Designing a minibinder against acyl carrier protein

The target is acyl carrier protein: MEVFEEVRDVVVEQLSVAPDAVKIDSKIIEDLGADSLDVVELVMALEEKFGIEIPDSEAEKLISIKDVVTYIENLNKNK

The starting binder is: SPPETAEEIIERMQRKSRWYLKVIDDLLEQLIEAIRGEDEELSPEERRERIRELIEKLEIVFVRYARAMFRVLEELKEALQ

A model of the two together, with the target as the first chain:
Amino acid sequence: MEVFEEVRDVVVEQLSVAPDAVKIDSKIIEDLGADSLDVVELVMALEEKFGIEIPDSEAEKLISIKDVVTYIENLNKNK
Amino acid sequence: SPPETAEEIIERMQRKSRWYLKVIDDLLEQLIEAIRGEDEELSPEERRERIRELIEKLEIVFVRYARAMFRVLEELKEALQ
Repeated sequence: MEVFEEVRDVVVEQLSVAPDAVKIDSKIIEDLGADSLDVVELVMALEEKFGIEIPDSEAEKLISIKDVVTYIENLNKNK
Repeated sequence: SPPETAEEIIERMQRKSRWYLKVIDDLLEQLIEAIRGEDEELSPEERRERIRELIEKLEIVFVRYARAMFRVLEELKEALQ
């Protein structure tokens, strides 16, 4: 399964949004309606899904779905 | 891939706890700042609304934190059977 599709599934579950609303360029807070607690819970769900730990400094940079997908893809490349 | 071990579930529980505690600590710091009037850009009415909003957010965080911890604890109980 593509990383985007896996991320979308997590976002749909965590934010209770329609899958069609989640696009690569969607901003997590501004477009998908997340508040700061939602973002923290989303980060935790992403960590569990992908078996990773996301440092606070990196989590702060995850503004859009594209940022999330790029971050995860870069971790896979650097292994 | 193999299912999570009890130790992995405990580690996940610890990490979730640390994330929620960071959120709580940040909200408490903001609440102290609002009570002390340290944000010079807010009117008194805006400050009262800010304090109310922060308290409401804390209430929400406490509920979500407790729910998340009990959910992971149930997973741990199942893994230890």

Every structure described here, and every gain, loss or lack of change, is a computational estimate rather than a measurement.

1. What do Lys16His and Val23Ala do in the binder's first helix? Lys16 lies against target Met44 and forms a salt bridge with Glu48, while Val23 touches target Val40. The pair is predicted to be beneficial and becomes the incumbent, the design on which further swaps are made. His16 keeps the Met44 contact and hydrogen-bonds to target Glu47, and Ala23 meets target Ser36. Binder Trp19 shifts its hydrogen bond from Glu47 to target Asp56, which also gains a salt bridge with binder Arg18. This rearrangement may explain the gain, but neither swap can be credited alone.

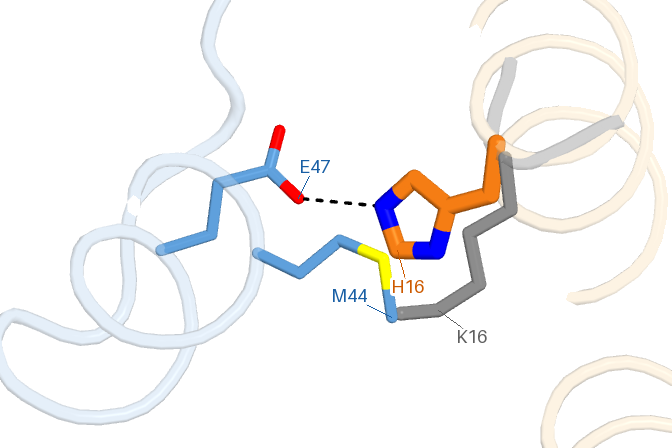
Lys16His beside target Met44 and Glu47, with the old side chain gray, the new one orange and target residues blue. These views use one predicted model apiece and draw its polar contacts as dashes; the description keeps to bonds found in a majority of the models.

2. How does Lys57Arg fare in the second helix, where the lysine only grazes target Asp35? It is predicted to be highly advantageous and is kept. Arg57 forms salt bridges with target Asp35 and Asp38 and rests against Leu37. Its broad guanidinium group probably spans the two carboxylates better than lysine's single amine.

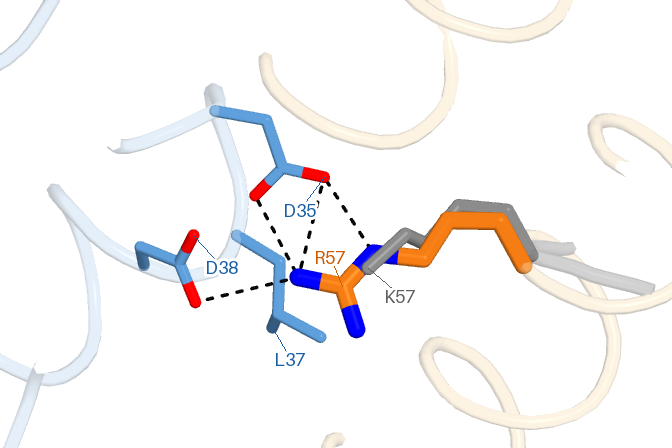
Lys57Arg with target Asp35, Leu37 and Asp38.

3. What follows from His16Arg, given that the histidine touches target Met44 and hydrogen-bonds to Glu47? The variant is far inferior by the score, and the incumbent stays. No reliable bound arrangement emerges. Since lysine was accommodated here, arginine's size or shape is a likelier cause than its charge.

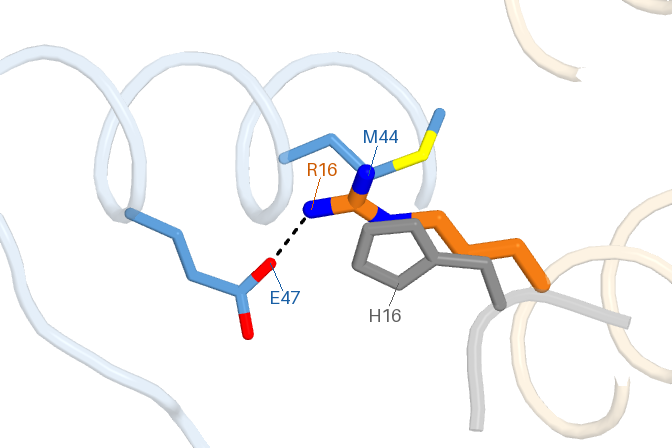
His16Arg with target Met44 and Glu47.

4. What if the first helix takes Glu8Asn, Arg15Asn and His16Phe together? Glu8 brushes target Glu53. Arg15 pairs with target Glu47 and Glu53 and hydrogen-bonds to the Ile54 backbone, and His16 contacts target Met44 and Glu47. Predicted to be very damaging, the set is dropped. The binder cannot be placed with confidence, perhaps because it loses polar bonds to this acidic patch.

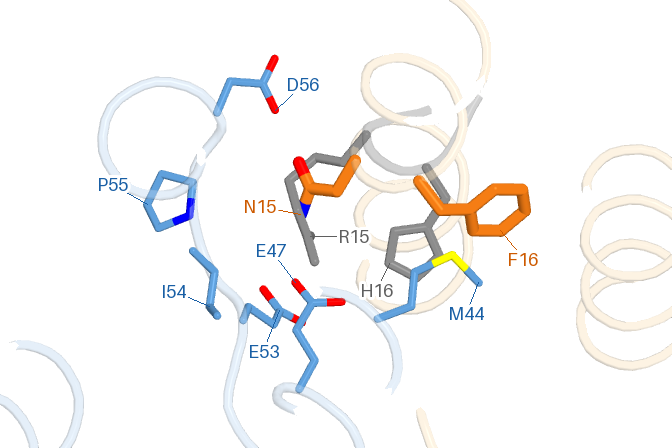
Arg15Asn and His16Phe near target Met44, Glu47, Glu53 and Ile54.

5. How does the second helix respond to Arg64Phe, where the arginine leans on target Leu37 and forms a salt bridge with Glu41? The swap is predicted to be strongly deleterious and is discarded. Its contacts are uncertain, but phenylalanine cannot pair with a carboxylate, which suggests that the charge matters.

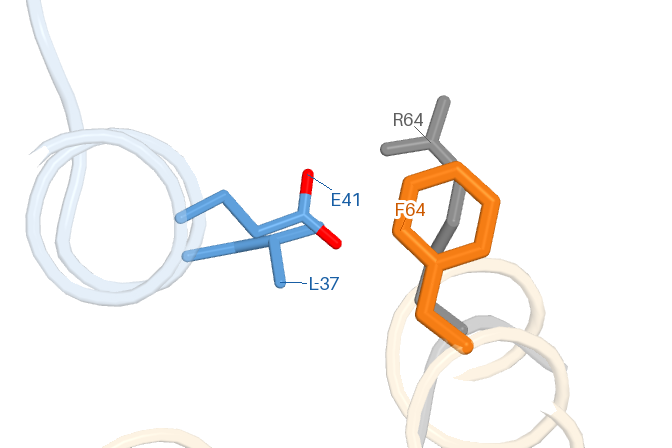
Arg64Phe with target Leu37 and Glu41.

6. What comes of combining Tyr20Glu with Arg64Gln? Tyr20, in the first helix, covers target Leu37, Val40 and Met44 and hydrogen-bonds to Glu41, the salt-bridge partner of binder Arg64. This step is predicted to be very harmful, so the incumbent stands. No dependable pose is found. Replacing a ring with an acid while removing a nearby positive charge plausibly sacrifices both packing and attraction.

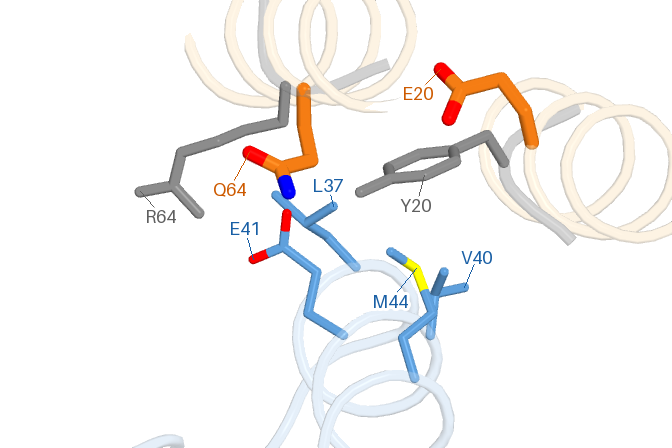
Tyr20Glu and Arg64Gln with target Leu37, Val40, Glu41 and Met44.

7. What is the effect of Arg15Phe, Arg18Asn and Tyr20Ala? In the first helix, Arg15 pairs with target Glu47 and Glu53, Arg18 pairs with target Asp56, and Tyr20 covers the target's hydrophobic patch around Val40. By the score the trio is far inferior, and it is set aside. Its placement is unresolved. Lost salt bridges, lost aromatic packing or both could be responsible.

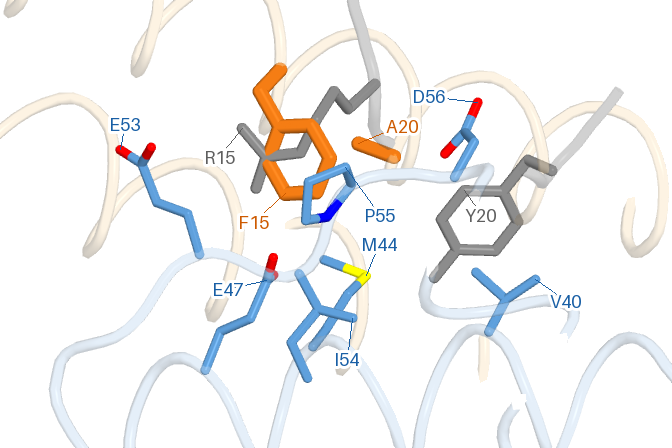
Arg15Phe and Tyr20Ala near target Val40, Met44, Glu47 and Glu53.

8. What does Tyr20Gln do alone, replacing the ring that meets target Leu37, Val40, Met44 and Glu41? It is predicted to be severely damaging and is not kept. The complex has no trustworthy geometry. Glutamine can still form hydrogen bonds, so the missing ingredient is probably tyrosine's broad aromatic surface.

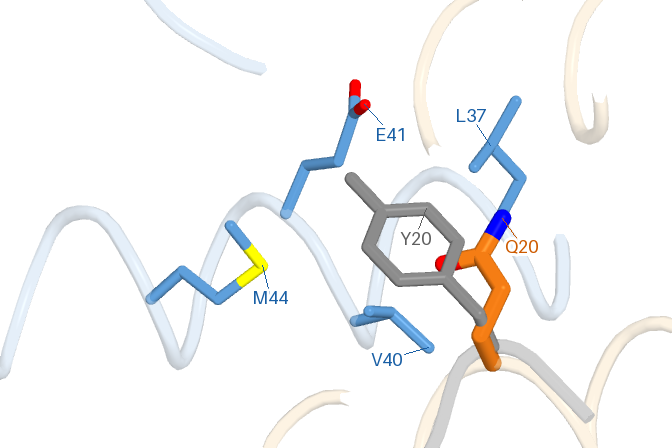
Tyr20Gln with target Leu37, Val40, Glu41 and Met44.

9. How do Arg15Asp and Arg18Leu compare with the arginines, which between them engage target Glu47, Glu53 and Asp56? The pair is predicted to be highly deleterious and is rejected. New contacts cannot be assigned reliably. Removing two positive charges and adding a negative one likely turns attraction into repulsion.

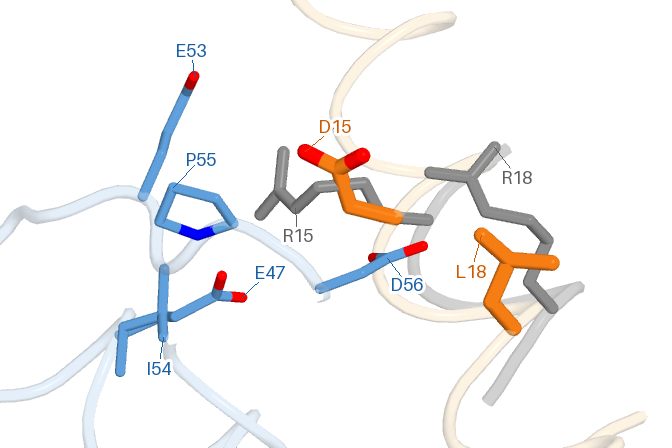
Arg15Asp and Arg18Leu near target Glu47, Glu53 and Asp56.

10. What happens with Asp26Ala in the first helix plus Arg57Leu and Ile60Arg in the second? Asp26 hydrogen-bonds to target Ser36, Arg57 bridges target Asp35 and Asp38, and Ile60 skims target Leu37. The combination is predicted to be very harmful and goes no further. The binder docks differently: Leu57 lies on target Leu37 and Glu41, Ala26 grazes target Asp35 and Leu37, and Arg60 just reaches target Met44. Losing the polar anchors may permit this shift.

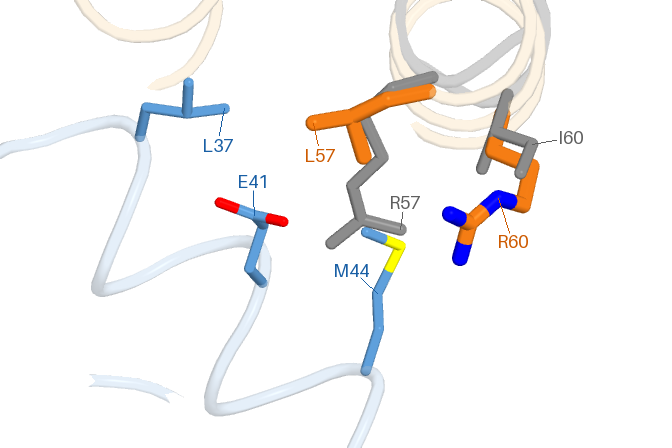
Arg57Leu and Ile60Arg with target Leu37, Glu41 and Met44.

11. What does Val61Ala change in the second helix, where valine sits against target Leu37? The variant is superior by the score and becomes the incumbent. Ala61 still touches Leu37, while binder Arg64 leaves that leucine and binder Tyr20 gains packing against target Glu41. The smaller side chain may let the helices settle more comfortably on the target.

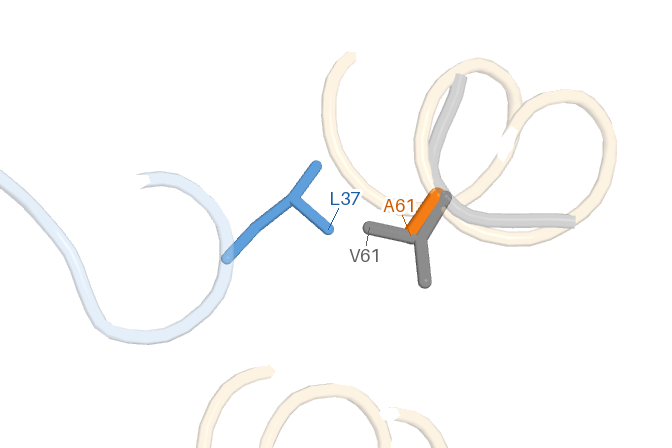
Val61Ala with target Leu37.

12. How do the binder swaps Glu41Gly, Glu53His and Ile60Leu fare? The binder's Glu41, in a loop, and Glu53, in the second helix, make no lasting target contact, and Ile60 only brushes target Leu37. The set is predicted to be helpful, and all three carry forward. Leu60 now nestles against Leu37 as binder Arg57 gives up that contact, while Gly41 and His53 stay off the interface. Leucine's shape may fit better, though this step does not isolate it.

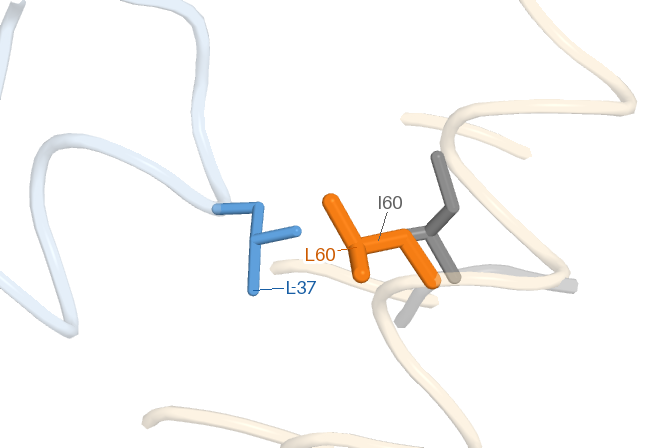
Ile60Leu with target Leu37.

13. What results from His16Leu, at the histidine that contacts target Met44 and Glu47? The swap is predicted to be strongly damaging, so histidine stays. Leu16 still touches Met44 but cannot hydrogen-bond to Glu47, and binder Trp19 loses its own Met44 contact. Hydrophobic packing alone seems insufficient here.

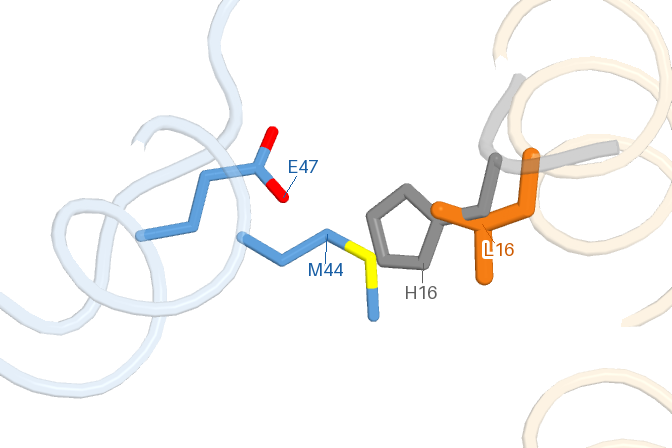
His16Leu with target Met44 and Glu47.

14. Does Glu74Arg matter, at a second-helix position with no persistent target contact? It is predicted to be neutral, and the incumbent is unchanged. Arg74 finds no partner either, suggesting that positive charge adds little this far from the target's acids.

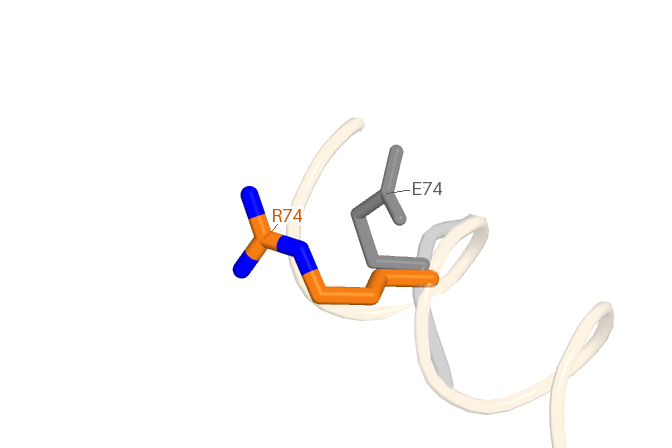
Glu74Arg, with no target residue near enough to draw.

15. What about Glu59Gln, at another second-helix glutamate without a regular target partner? The swap is predicted to be tolerated, with no clear gain, and is not adopted. Gln59 also stays uninvolved, which probably explains why removing the charge changes little.

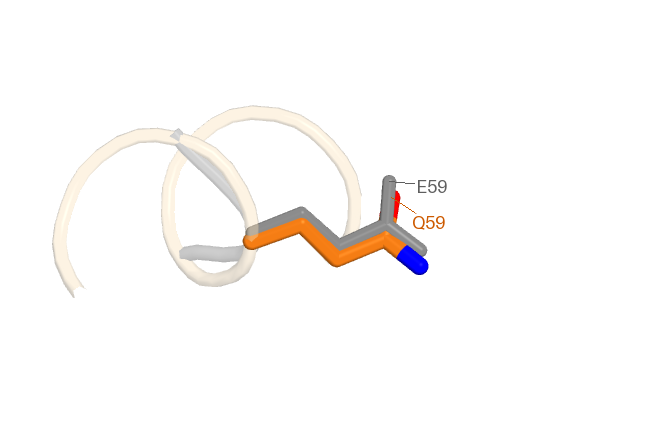
Glu59Gln, with no target residue within drawing range.

16. Does Arg71Gln make a difference, when this second-helix arginine has no stable contact with the target? It is predicted to be harmless but offers no advantage, so the incumbent remains. Gln71 likewise makes no lasting contact, and the charge here appears dispensable.

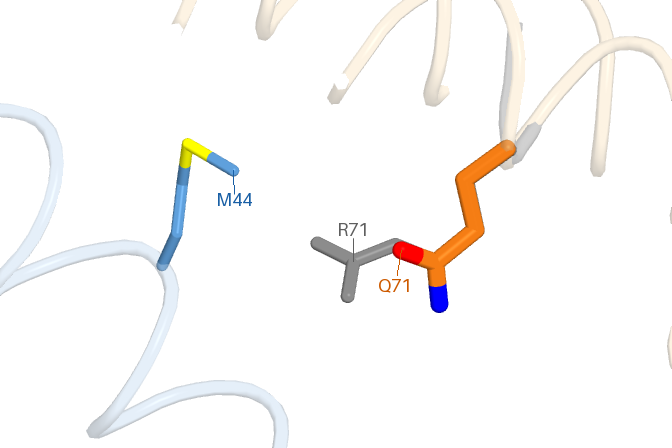
Arg71Gln with target Met44.

17. How does Arg15Tyr perform, where arginine pairs with target Glu47 and Glu53 and bonds to the Ile54 backbone? It is far inferior by the score and is dropped. Tyr15 touches both glutamates and hydrogen-bonds to Glu47 and the Ile54 backbone, but forms no salt bridges. Binder His16 also loses its bond to Glu47, and binder Arg18 its bridge to target Asp56. Neutral hydrogen bonds apparently cannot replace the charge.

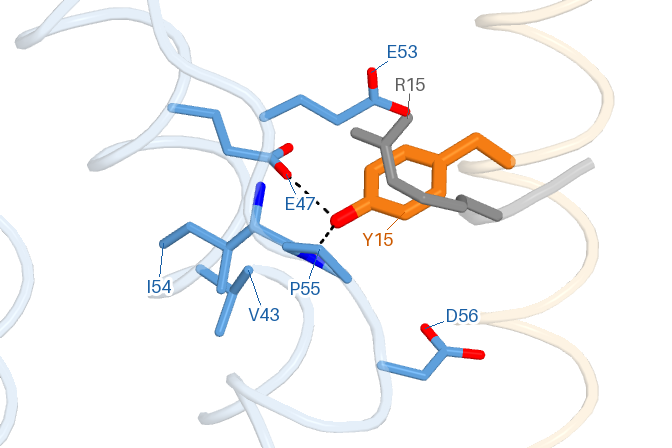
Arg15Tyr near target Glu47, Glu53, Ile54 and Asp56.

18. What does Arg15His do at the same site, facing target Glu47, Glu53 and Ile54? It is predicted to be deleterious and is not retained. His15 loses those partners and, along with binder Trp19, rests against target Asp56. It is probably too short and too weakly charged to stand in for arginine. The contacts do not explain why it costs less than tyrosine.

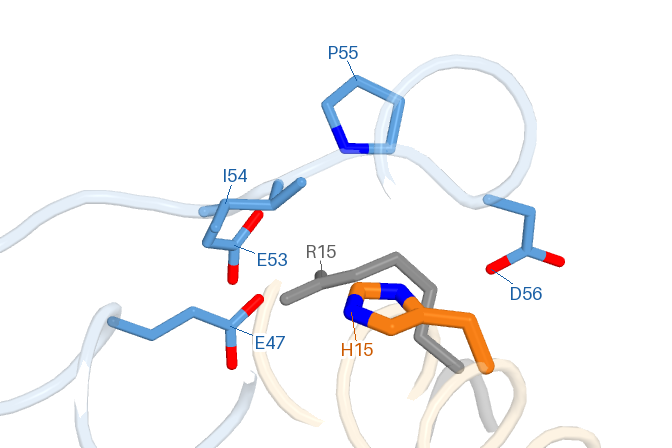
Arg15His near target Glu47, Glu53, Ile54 and Asp56.

The best design is the incumbent from step 12, which carries Lys16His, Val23Ala, Glu41Gly, Glu53His, Lys57Arg, Ile60Leu and Val61Ala. It is far superior to the start by the score, and its interface is predicted with confidence.

Its sequence is: SPPETAEEIIERMQRHSRWYLKAIDDLLEQLIEAIRGEDEGLSPEERRERIRHLIERLELAFVRYARAMFRVLEELKEALQ

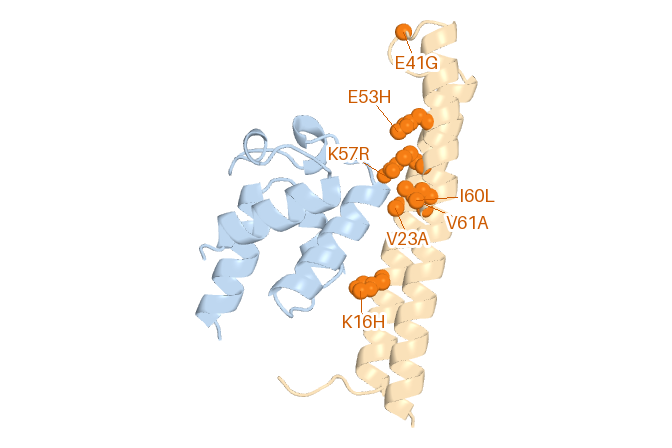
The final complex, with the target pale blue, the binder pale orange and side chains that differ from the start as orange spheres.

The predictions favor a binder that covers the target's hydrophobic strip of Leu37, Val40, Val43 and Met44 and meets the surrounding acids with arginines. Binder Trp19 and Tyr20 supply the aromatic cover, although Trp19 was never swapped. On the binder, Arg15 pairs with target Glu47 and Glu53, Arg57 with target Asp35 and Asp38, and Arg64 with target Glu41. Binder Arg18 pairs with target Asp56, but was changed only alongside other residues.

At binder position 16, the predictions prefer histidine, which both packs and hydrogen-bonds, to arginine or leucine. The favored design also sets a small Ala61 and its neighbor Leu60 against target Leu37, and Ala23 and Asp26 against target Ser36. The changes to avoid are neutralizing or reversing the paired arginines and giving up the ring of Tyr20. Altering charge at binder positions 59, 71 and 74 is expected to do little.